# A nanobody interface with a DUF4192 domain-containing protein

The target was a DUF4192 domain-containing protein from Actinomycetota.

Target sequence: MPDDNTDLLRRLIGDHPDAPADVVQRAASSTSTPLLVAAALLTGDLDLLGRAARHAGTTRDRQLVAVADAHLHGNAELLHVLVRDHLSEHPDHLLAAWIAGRPLPAP

Starting nanobody, numbered sequentially along the chain: QLQLVESGGGLVQAGGSMRLSCAASGSGSILQAGWHRQAPGKQRELVAAIAGSKTNYDDSVKGRFTISRDNTKNTVYLQMNSLKVEDTAVYYCARLDYGGGYRLYWGQGTQVTVSS

The two are predicted to dock like this:
Amino acid sequence: MPDDNTDLLRRLIGDHPDAPADVVQRAASSTSTPLLVAAALLTGDLDLLGRAARHAGTTRDRQLVAVADAHLHGNAELLHVLVRDHLSEHPDHLLAAWIAGRPLPAP
Amino acid sequence: QLQLVESGGGLVQAGGSMRLSCAASGSGSILQAGWHRQAPGKQRELVAAIAGSKTNYDDSVKGRFTISRDNTKNTVYLQMNSLKVEDTAVYYCARLDYGGGYRLYWGQGTQVTVSS
């Protein structure tokens, strides 16, 4: 089935000004791992990341959750390994690149 | 801070070829790079991406476009062959670099116009 979250996530990655609010709003009732991960990064809400993990049914989704988790906890060394490995298998996975490119939390 | 400079765009007749370049004016190591395009009235779309030894292409350009990189020149290329009018767009280079932390950089864009 087509995933209508794809267009919203493309708008988020493309820095459209309304996309962050739309992502957070839609994530409230979603089971989509990519959408929940994006919302977790936007809000810092680890409960959203936990929901993303529970719905992650593919290796790609589980890797995305792990990338997000490393980022949200400021684990730069783990983030590097996970992002390198993930993008080497999925060079077109823009959401993972978007996560990696966000400023890490201050120590 | 890294700056990206795209070059190689311009006017070309359908069926022709063109190579775009994306050079960095600073130190950094490419983790992932991509070429995106935006036609008038359309959303920006990923055309080609490279990370490590793996590449990925939008279906509309497979077999016609090739993304590559030269790490010694810190440059990413897009070779575009068999160009079609529908390839007309502004092309943007985007790179995820990891020099002192990860950063996603965007170029300013270069116009590619394919005339029939």
């Amino acid at each position: 089935m087509p995933d209508d979250n794809t267009d919203l996530l493309r708008r988020l990655i493309g820095d459209h000004p309304d996309a962050p609010a739309d992502v957070v709003q839609r994530a409230a009732s979603s089971t989509s791992t990519p959408l929940l991960v994006a919302a977790a990064l936007l809000t810092g809400d680890l409960d959203l990341l936990g929901r993303a993990a529970r719905h992650a049914g593919t290796t790609r989704d589980r890797q995305l959750v792990a990338v997000a988790d490393a980022h949200l906890h400021g684990n730069a060394e783990l983030l590097h390994v996970l992002v390198r490995d993930h993008l080497s298998e999925h060079p077109d996975h823009l959401l993972a690149a978007w996560i990696a490119g966000r400023p890490l939390p201050a120590p | 801070q890294l700056q990206l400079v795209e070059s190689g765009g311009g006017l070309v007749q359908a069926g022709g070829s063109m190579r775009l370049s994306c050079a960095a004016s600073g130190s950094g190591s490419i983790l992932q790079a991509g070429w995106h395009r935006q036609a008038p009235g359309k959303q920006r779309e990923l055309v080609a991406a490279i990370a490590g030894s793996k590449t990925n292409y939008d279906d509309s350009v497979k077999g016609r476009f090739t993304i590559s990189r030269d790490n010694t020149k810190n440059t990413v290329y897009l070779q575009m062959n068999s160009l079609k009018v529908e390839d007309t767009a502004v092309y943007y280079c985007a790179r995820l670099d990891y020099g002192g932390g990860y950063r996603l950089y965007w170029g300013q864009g270069t116009q590619v116009t394919v005339s029939s």

Every structure and outcome here was predicted, and none was measured.

## CDR1, CDR3 and the end of CDR2

The first mutant of the binder combined Q to M at position 32, in CDR1, with Y to F at position 102, in CDR3. Q32 lay against target L87 and hydrogen-bonded to the backbone of target P91. Y102 touched target L79, H80 and A100 and hydrogen-bonded to H80. The mutant was predicted to be a worse binder than the running best, at this point the starting design. It could not be placed confidently on the target. Both substitutions removed polar groups, but their effects could not be separated.

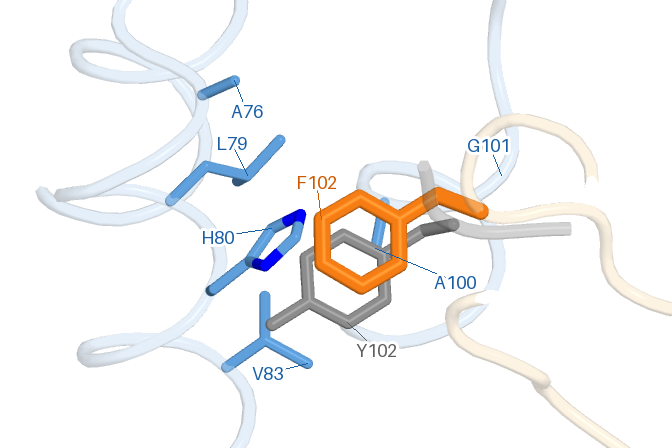
Y to F at binder position 102 is shown near target L79, H80, V83 and A100, with the old side chain gray, the new one orange and target residues blue. Only one of the repeated predictions is pictured each time, with dashes for its possible hydrogen bonds; the text follows the consensus of the predictions, so the two can differ.

The next mutant paired N to E at position 56, in CDR2, with L to P at position 96, in CDR3. N56 rested against target D92, and L96 against target A97 and A100. The modelled grip on the target loosened, and no reliable binding arrangement emerged. Glutamate may have repelled D92, or proline may have distorted the base of CDR3.

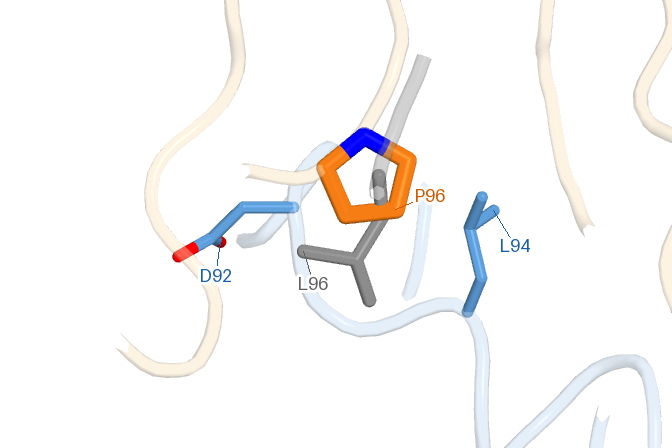
L to P at binder position 96 is shown with target D92 and L94, the old binder superimposed on the new pose.

Q to M at position 32 was then made alone, replacing the amide that met target L87 and P91. The prediction was for worse binding, with the nanobody's placement uncertain. Methionine resembles glutamine in length but has no side-chain hydrogen-bond donor, so loss of the bond to the P91 backbone was a likely cause.

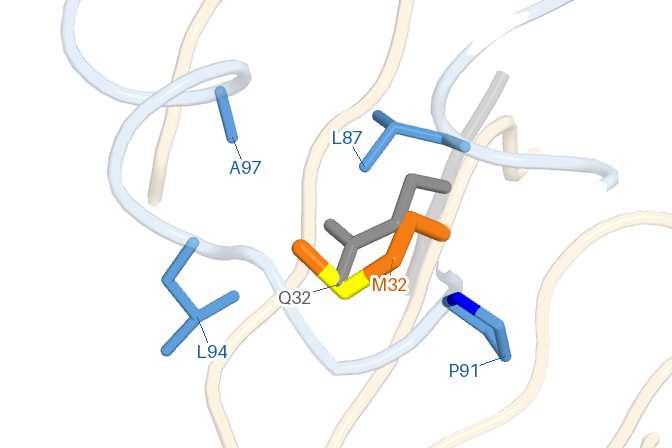
Q to M at binder position 32 is shown with target L87, P91, L94 and A97.

D to V at position 97 changed a CDR3 residue that had no consistent contact with the target. With this substitution, the predicted interaction was preserved at about the level of the running best. Valine found no stable partner either, which probably explained the indifference, although binder Q32 lost its packing against target L87. The starting design remained the running best.

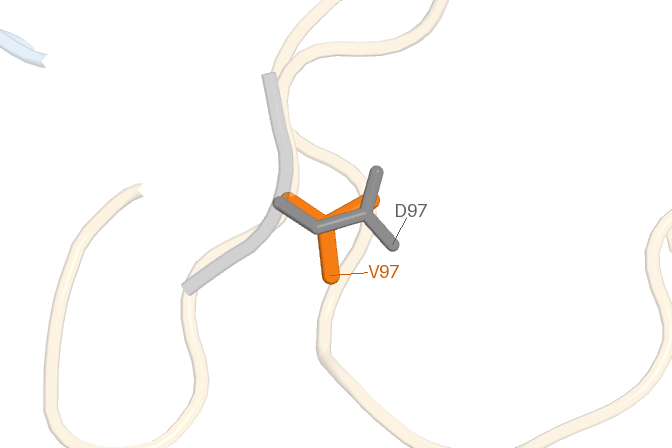
D to V at binder position 97 is shown, with no target residue near enough to draw.

N to S at position 56 shortened the side chain lying against target D92. This mutant was predicted to be a far better binder than the running best. Serine kept the packing and added a hydrogen bond to D92. Its short hydroxyl side chain probably met the carboxylate at a distance and angle that the longer amide could not adopt. S56 was carried forward in the new running best.

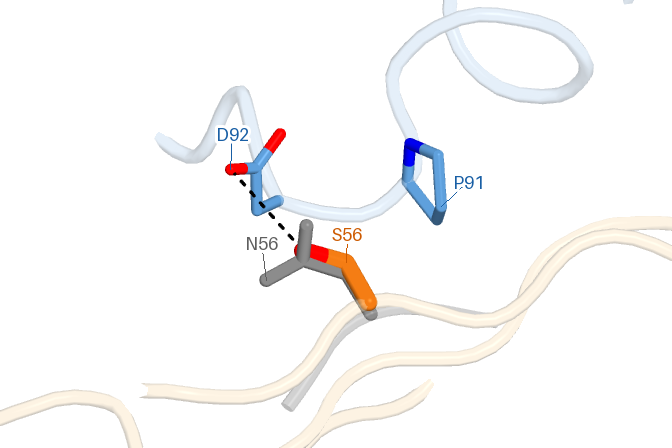
N to S at binder position 56 is shown with target P91 and D92.

On this background, Q to M at position 32 again replaced the glutamine that touched target L87 and bonded to the P91 backbone. The computed grip loosened greatly, leaving no well-defined complex. The hydrogen bond from binder S56 apparently could not stand in for the one from Q32.

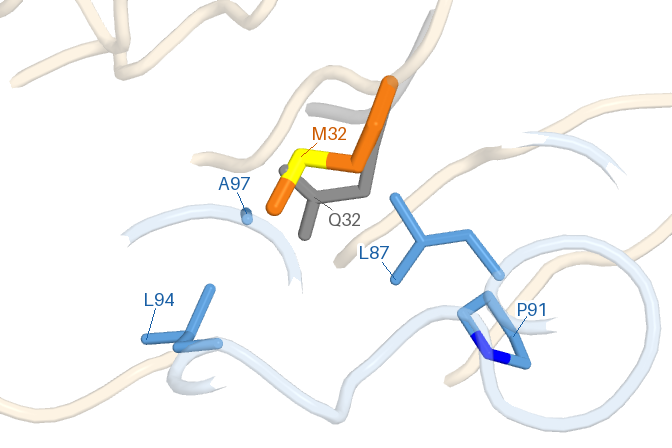
Q to M at position 32 of the S56 binder is shown with target L87, P91, L94 and A97.

## The base of CDR2

I to D at position 50 put a charge in place of a binder residue that only grazed target P91. Binding was predicted to be far worse, and the mutant had no dependable placement. So marginal a contact did not explain the loss. Isoleucine may instead have supported the fold beneath CDR2, where a charged group would be costly to bury.

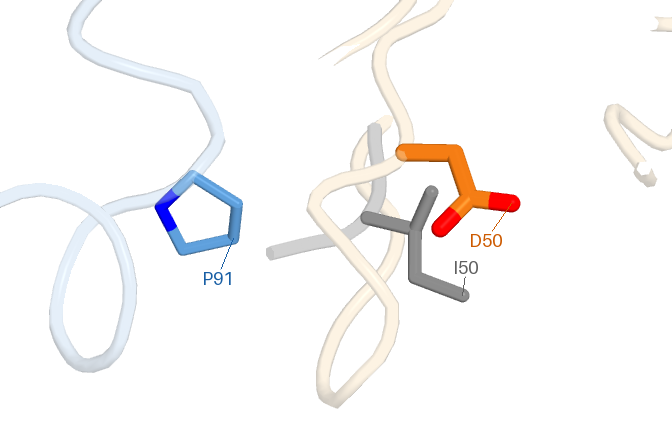
I to D at binder position 50 is shown with target P91.

A to I at position 49 enlarged a binder side chain that sat against target P91 and D92. Once it was made, the predicted interaction was severely undermined, and no trustworthy contacts could be assigned. The target loop probably approached too closely to admit a branched side chain.

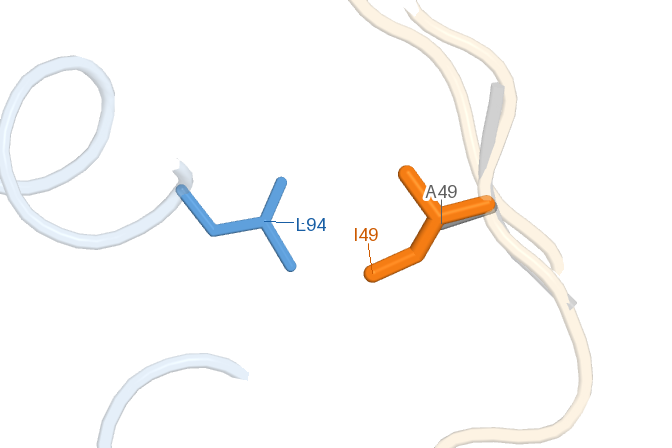
A to I at binder position 49 is shown with target L94, the old binder superimposed on the new pose.

A to W at position 49 exchanged the same methyl group, beside target P91 and D92, for a large aromatic side chain. The mutant was predicted to be a far worse binder than the running best, and its position on the target was unresolved. Two differently shaped hydrophobic residues had now fared badly, suggesting that alanine's small size was what mattered. The running best still carried only the S56 substitution.

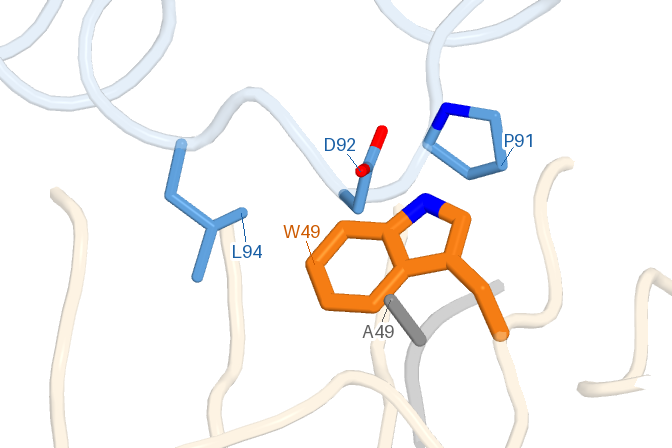
A to W at binder position 49 is shown with target P91, D92 and L94.

## The CDR loops and the target helices

Q to M at position 32 and Y to F at position 102 were next combined on the S56 background. Here binder Q32 met target L87 and P91, while Y102 hydrogen-bonded to target H80 and touched A100. The modelled grip loosened sharply, with no convincing docked arrangement. Since M32 alone had caused a large loss, the result said little about F102.

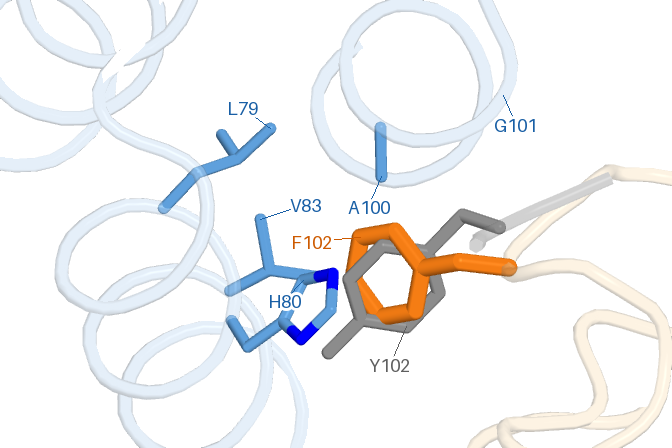
Y to F at binder position 102 is shown with target L79, H80, V83, A100 and G101.

L to Y at position 31 altered a CDR1 residue nestled against target V83 and R84. The prediction was for worse binding. Tyrosine lost both contacts and only brushed target H80. Its long, rigid ring probably fitted this stretch of helix less well than leucine, which was retained.

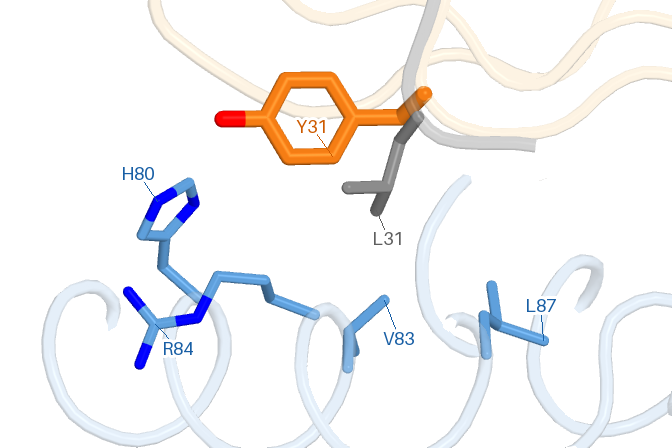
L to Y at binder position 31 is shown with target H80, V83, R84 and L87.

Another mutant joined S to G at position 53, in CDR2, with Y to F at position 102. Binder S53 had no persistent target contact, whereas Y102 touched target H80 and A100 and hydrogen-bonded to the former. With both substitutions made, the predicted interaction was strengthened. F102 gave up the hydrogen bond but packed against target L79 and V83 as well as H80 and A100, and binder L31 gained contact with target L87. G53, like the serine before it, had no steady partner. Phenylalanine may have suited this largely nonpolar patch, and glycine may have eased the CDR2 turn, but neither was tested alone. Both joined S56 in the running best.

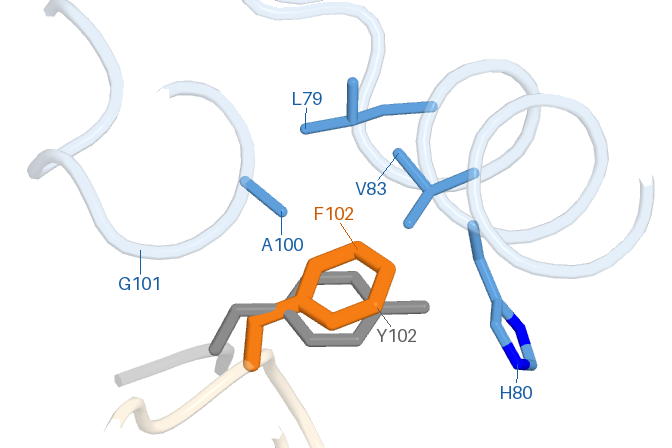
Y to F at binder position 102 is shown among target L79, H80, V83, A100 and G101.

Q to F at position 32 was then paired with L to S at position 104, in CDR3. Binder Q32 still engaged target L87 and the P91 backbone, while L104 lightly touched target A97, W98 and G101. The mutant was predicted to be a far worse binder than the running best and could not be positioned reliably. Loss of the glutamine hydrogen bond would fit the methionine results, though the ring's bulk or the change at position 104 could also have contributed.

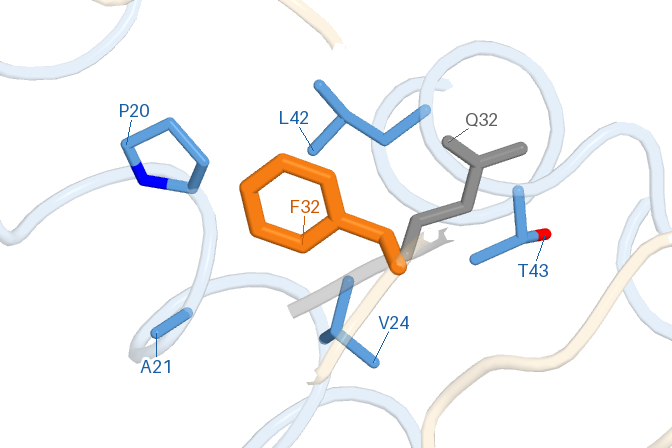
Q to F at binder position 32 is shown with target P20, A21, V24, L42 and T43, the old binder superimposed on the new pose.

T to D at position 55, in CDR2, came together with F to M at position 102. Binder T55 skimmed target P91, and F102 covered target L79, H80, V83 and A100. The computed grip became much looser. D55 still skimmed P91, but M102 no longer reached V83, and binder L31 lost target L87. A flexible chain may have filled the patch less well than a ring, or the added negative charge may have been unwelcome near target E89 and D92. The pair did not distinguish these explanations.

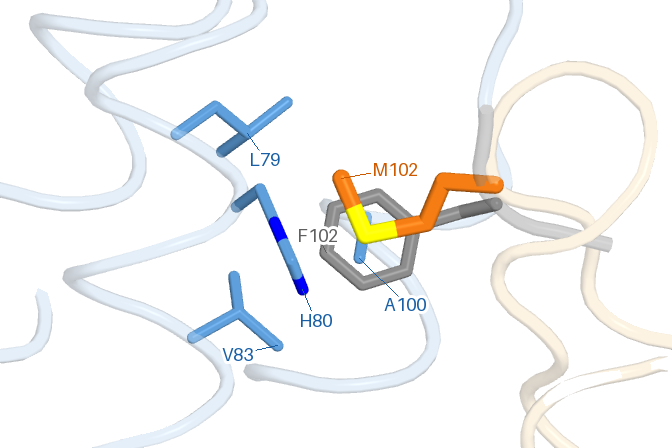
F to M at binder position 102 is shown with target L79, H80, V83 and A100.

L to F at position 96 enlarged the binder residue resting on target A97 and A100. Binding was predicted to be far worse. Phenylalanine kept those contacts and added target V83 and L87, while binder framework residue Q43 gained target R11. However, binder H36 lost target L94, and binder K54 lost its hydrogen bond to the backbone of target E89. The larger ring probably tilted the nanobody, gaining local packing at the expense of the fit elsewhere. The running best was unchanged.

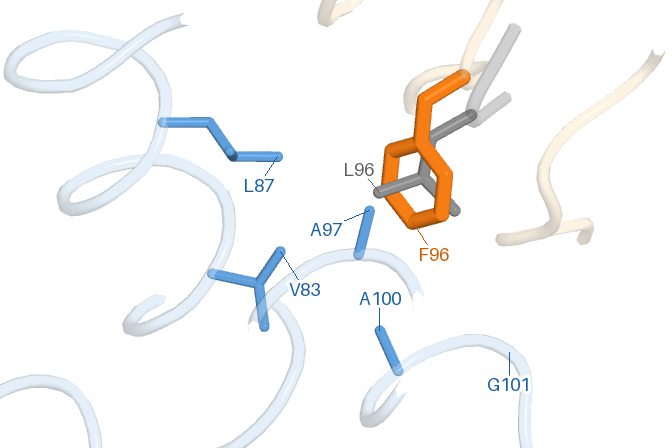
L to F at binder position 96 is shown with target V83, L87, A97, A100 and G101.

## CDR2 beside target E89

K to L at position 54 replaced a binder lysine that lay against target E89 and P91 and hydrogen-bonded to the E89 backbone. Once it was made, the modelled interaction was greatly weakened. Leucine kept the packing but lost the hydrogen bond, and binder L31 again lost target L87. Lysine's amino group probably mattered both as a donor and as a positive charge beside an acidic residue. K54 was retained.

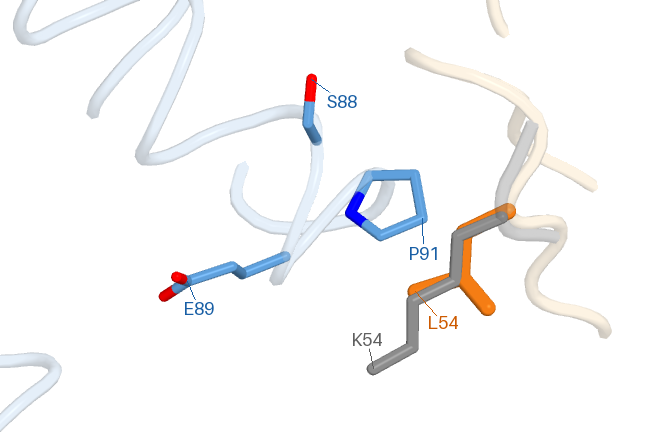
K to L at binder position 54 is shown with target S88, E89 and P91.

## The whole interface

The best design overall carried N to S at position 56, S to G at position 53 and Y to F at position 102. It was predicted to bind far better than the starting nanobody, with a confidently modelled interface.

Final sequence: QLQLVESGGGLVQAGGSMRLSCAASGSGSILQAGWHRQAPGKQRELVAAIAGGKTSYDDSVKGRFTISRDNTKNTVYLQMNSLKVEDTAVYYCARLDYGGGFRLYWGQGTQVTVSS

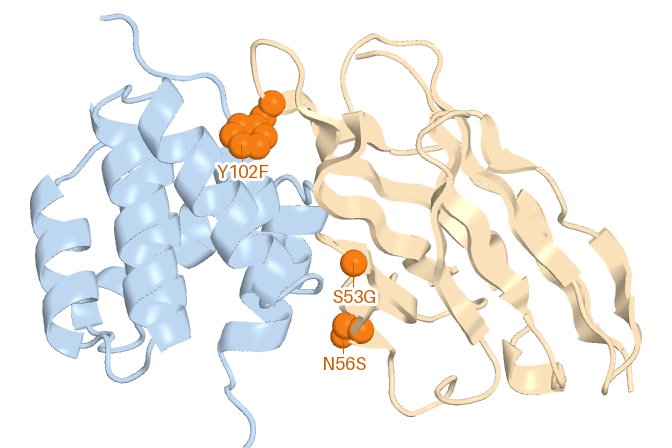
The final complex is shown with the target pale blue, the binder pale orange and the side chains that differ from the start as orange spheres.

Around target E89, P91 and D92, the predictions favored a close fit with well-placed hydrogen bonds. The binder supplied glutamine at position 32 for the P91 backbone, lysine at 54 for the E89 backbone, and serine at 56 for D92, the only gain traced to a single substitution. Binder alanines at 49 and 51 lay against P91, and framework H36 and L46 covered target L94.

Along the target helices, the predictions favored nonpolar side chains of matching size: leucine at binder position 31 against target R84 and L87, and leucine at 96 against target A97 and A100. Phenylalanine at 102, favored in combination with glycine at 53, covered target L79, H80, V83 and A100, with binder Y98 also touching H80.

The predictions disfavored hydrophobic replacements at binder positions 32 and 54, bulk at 49, aromatic rings at 31 and 96, and aspartate at 50.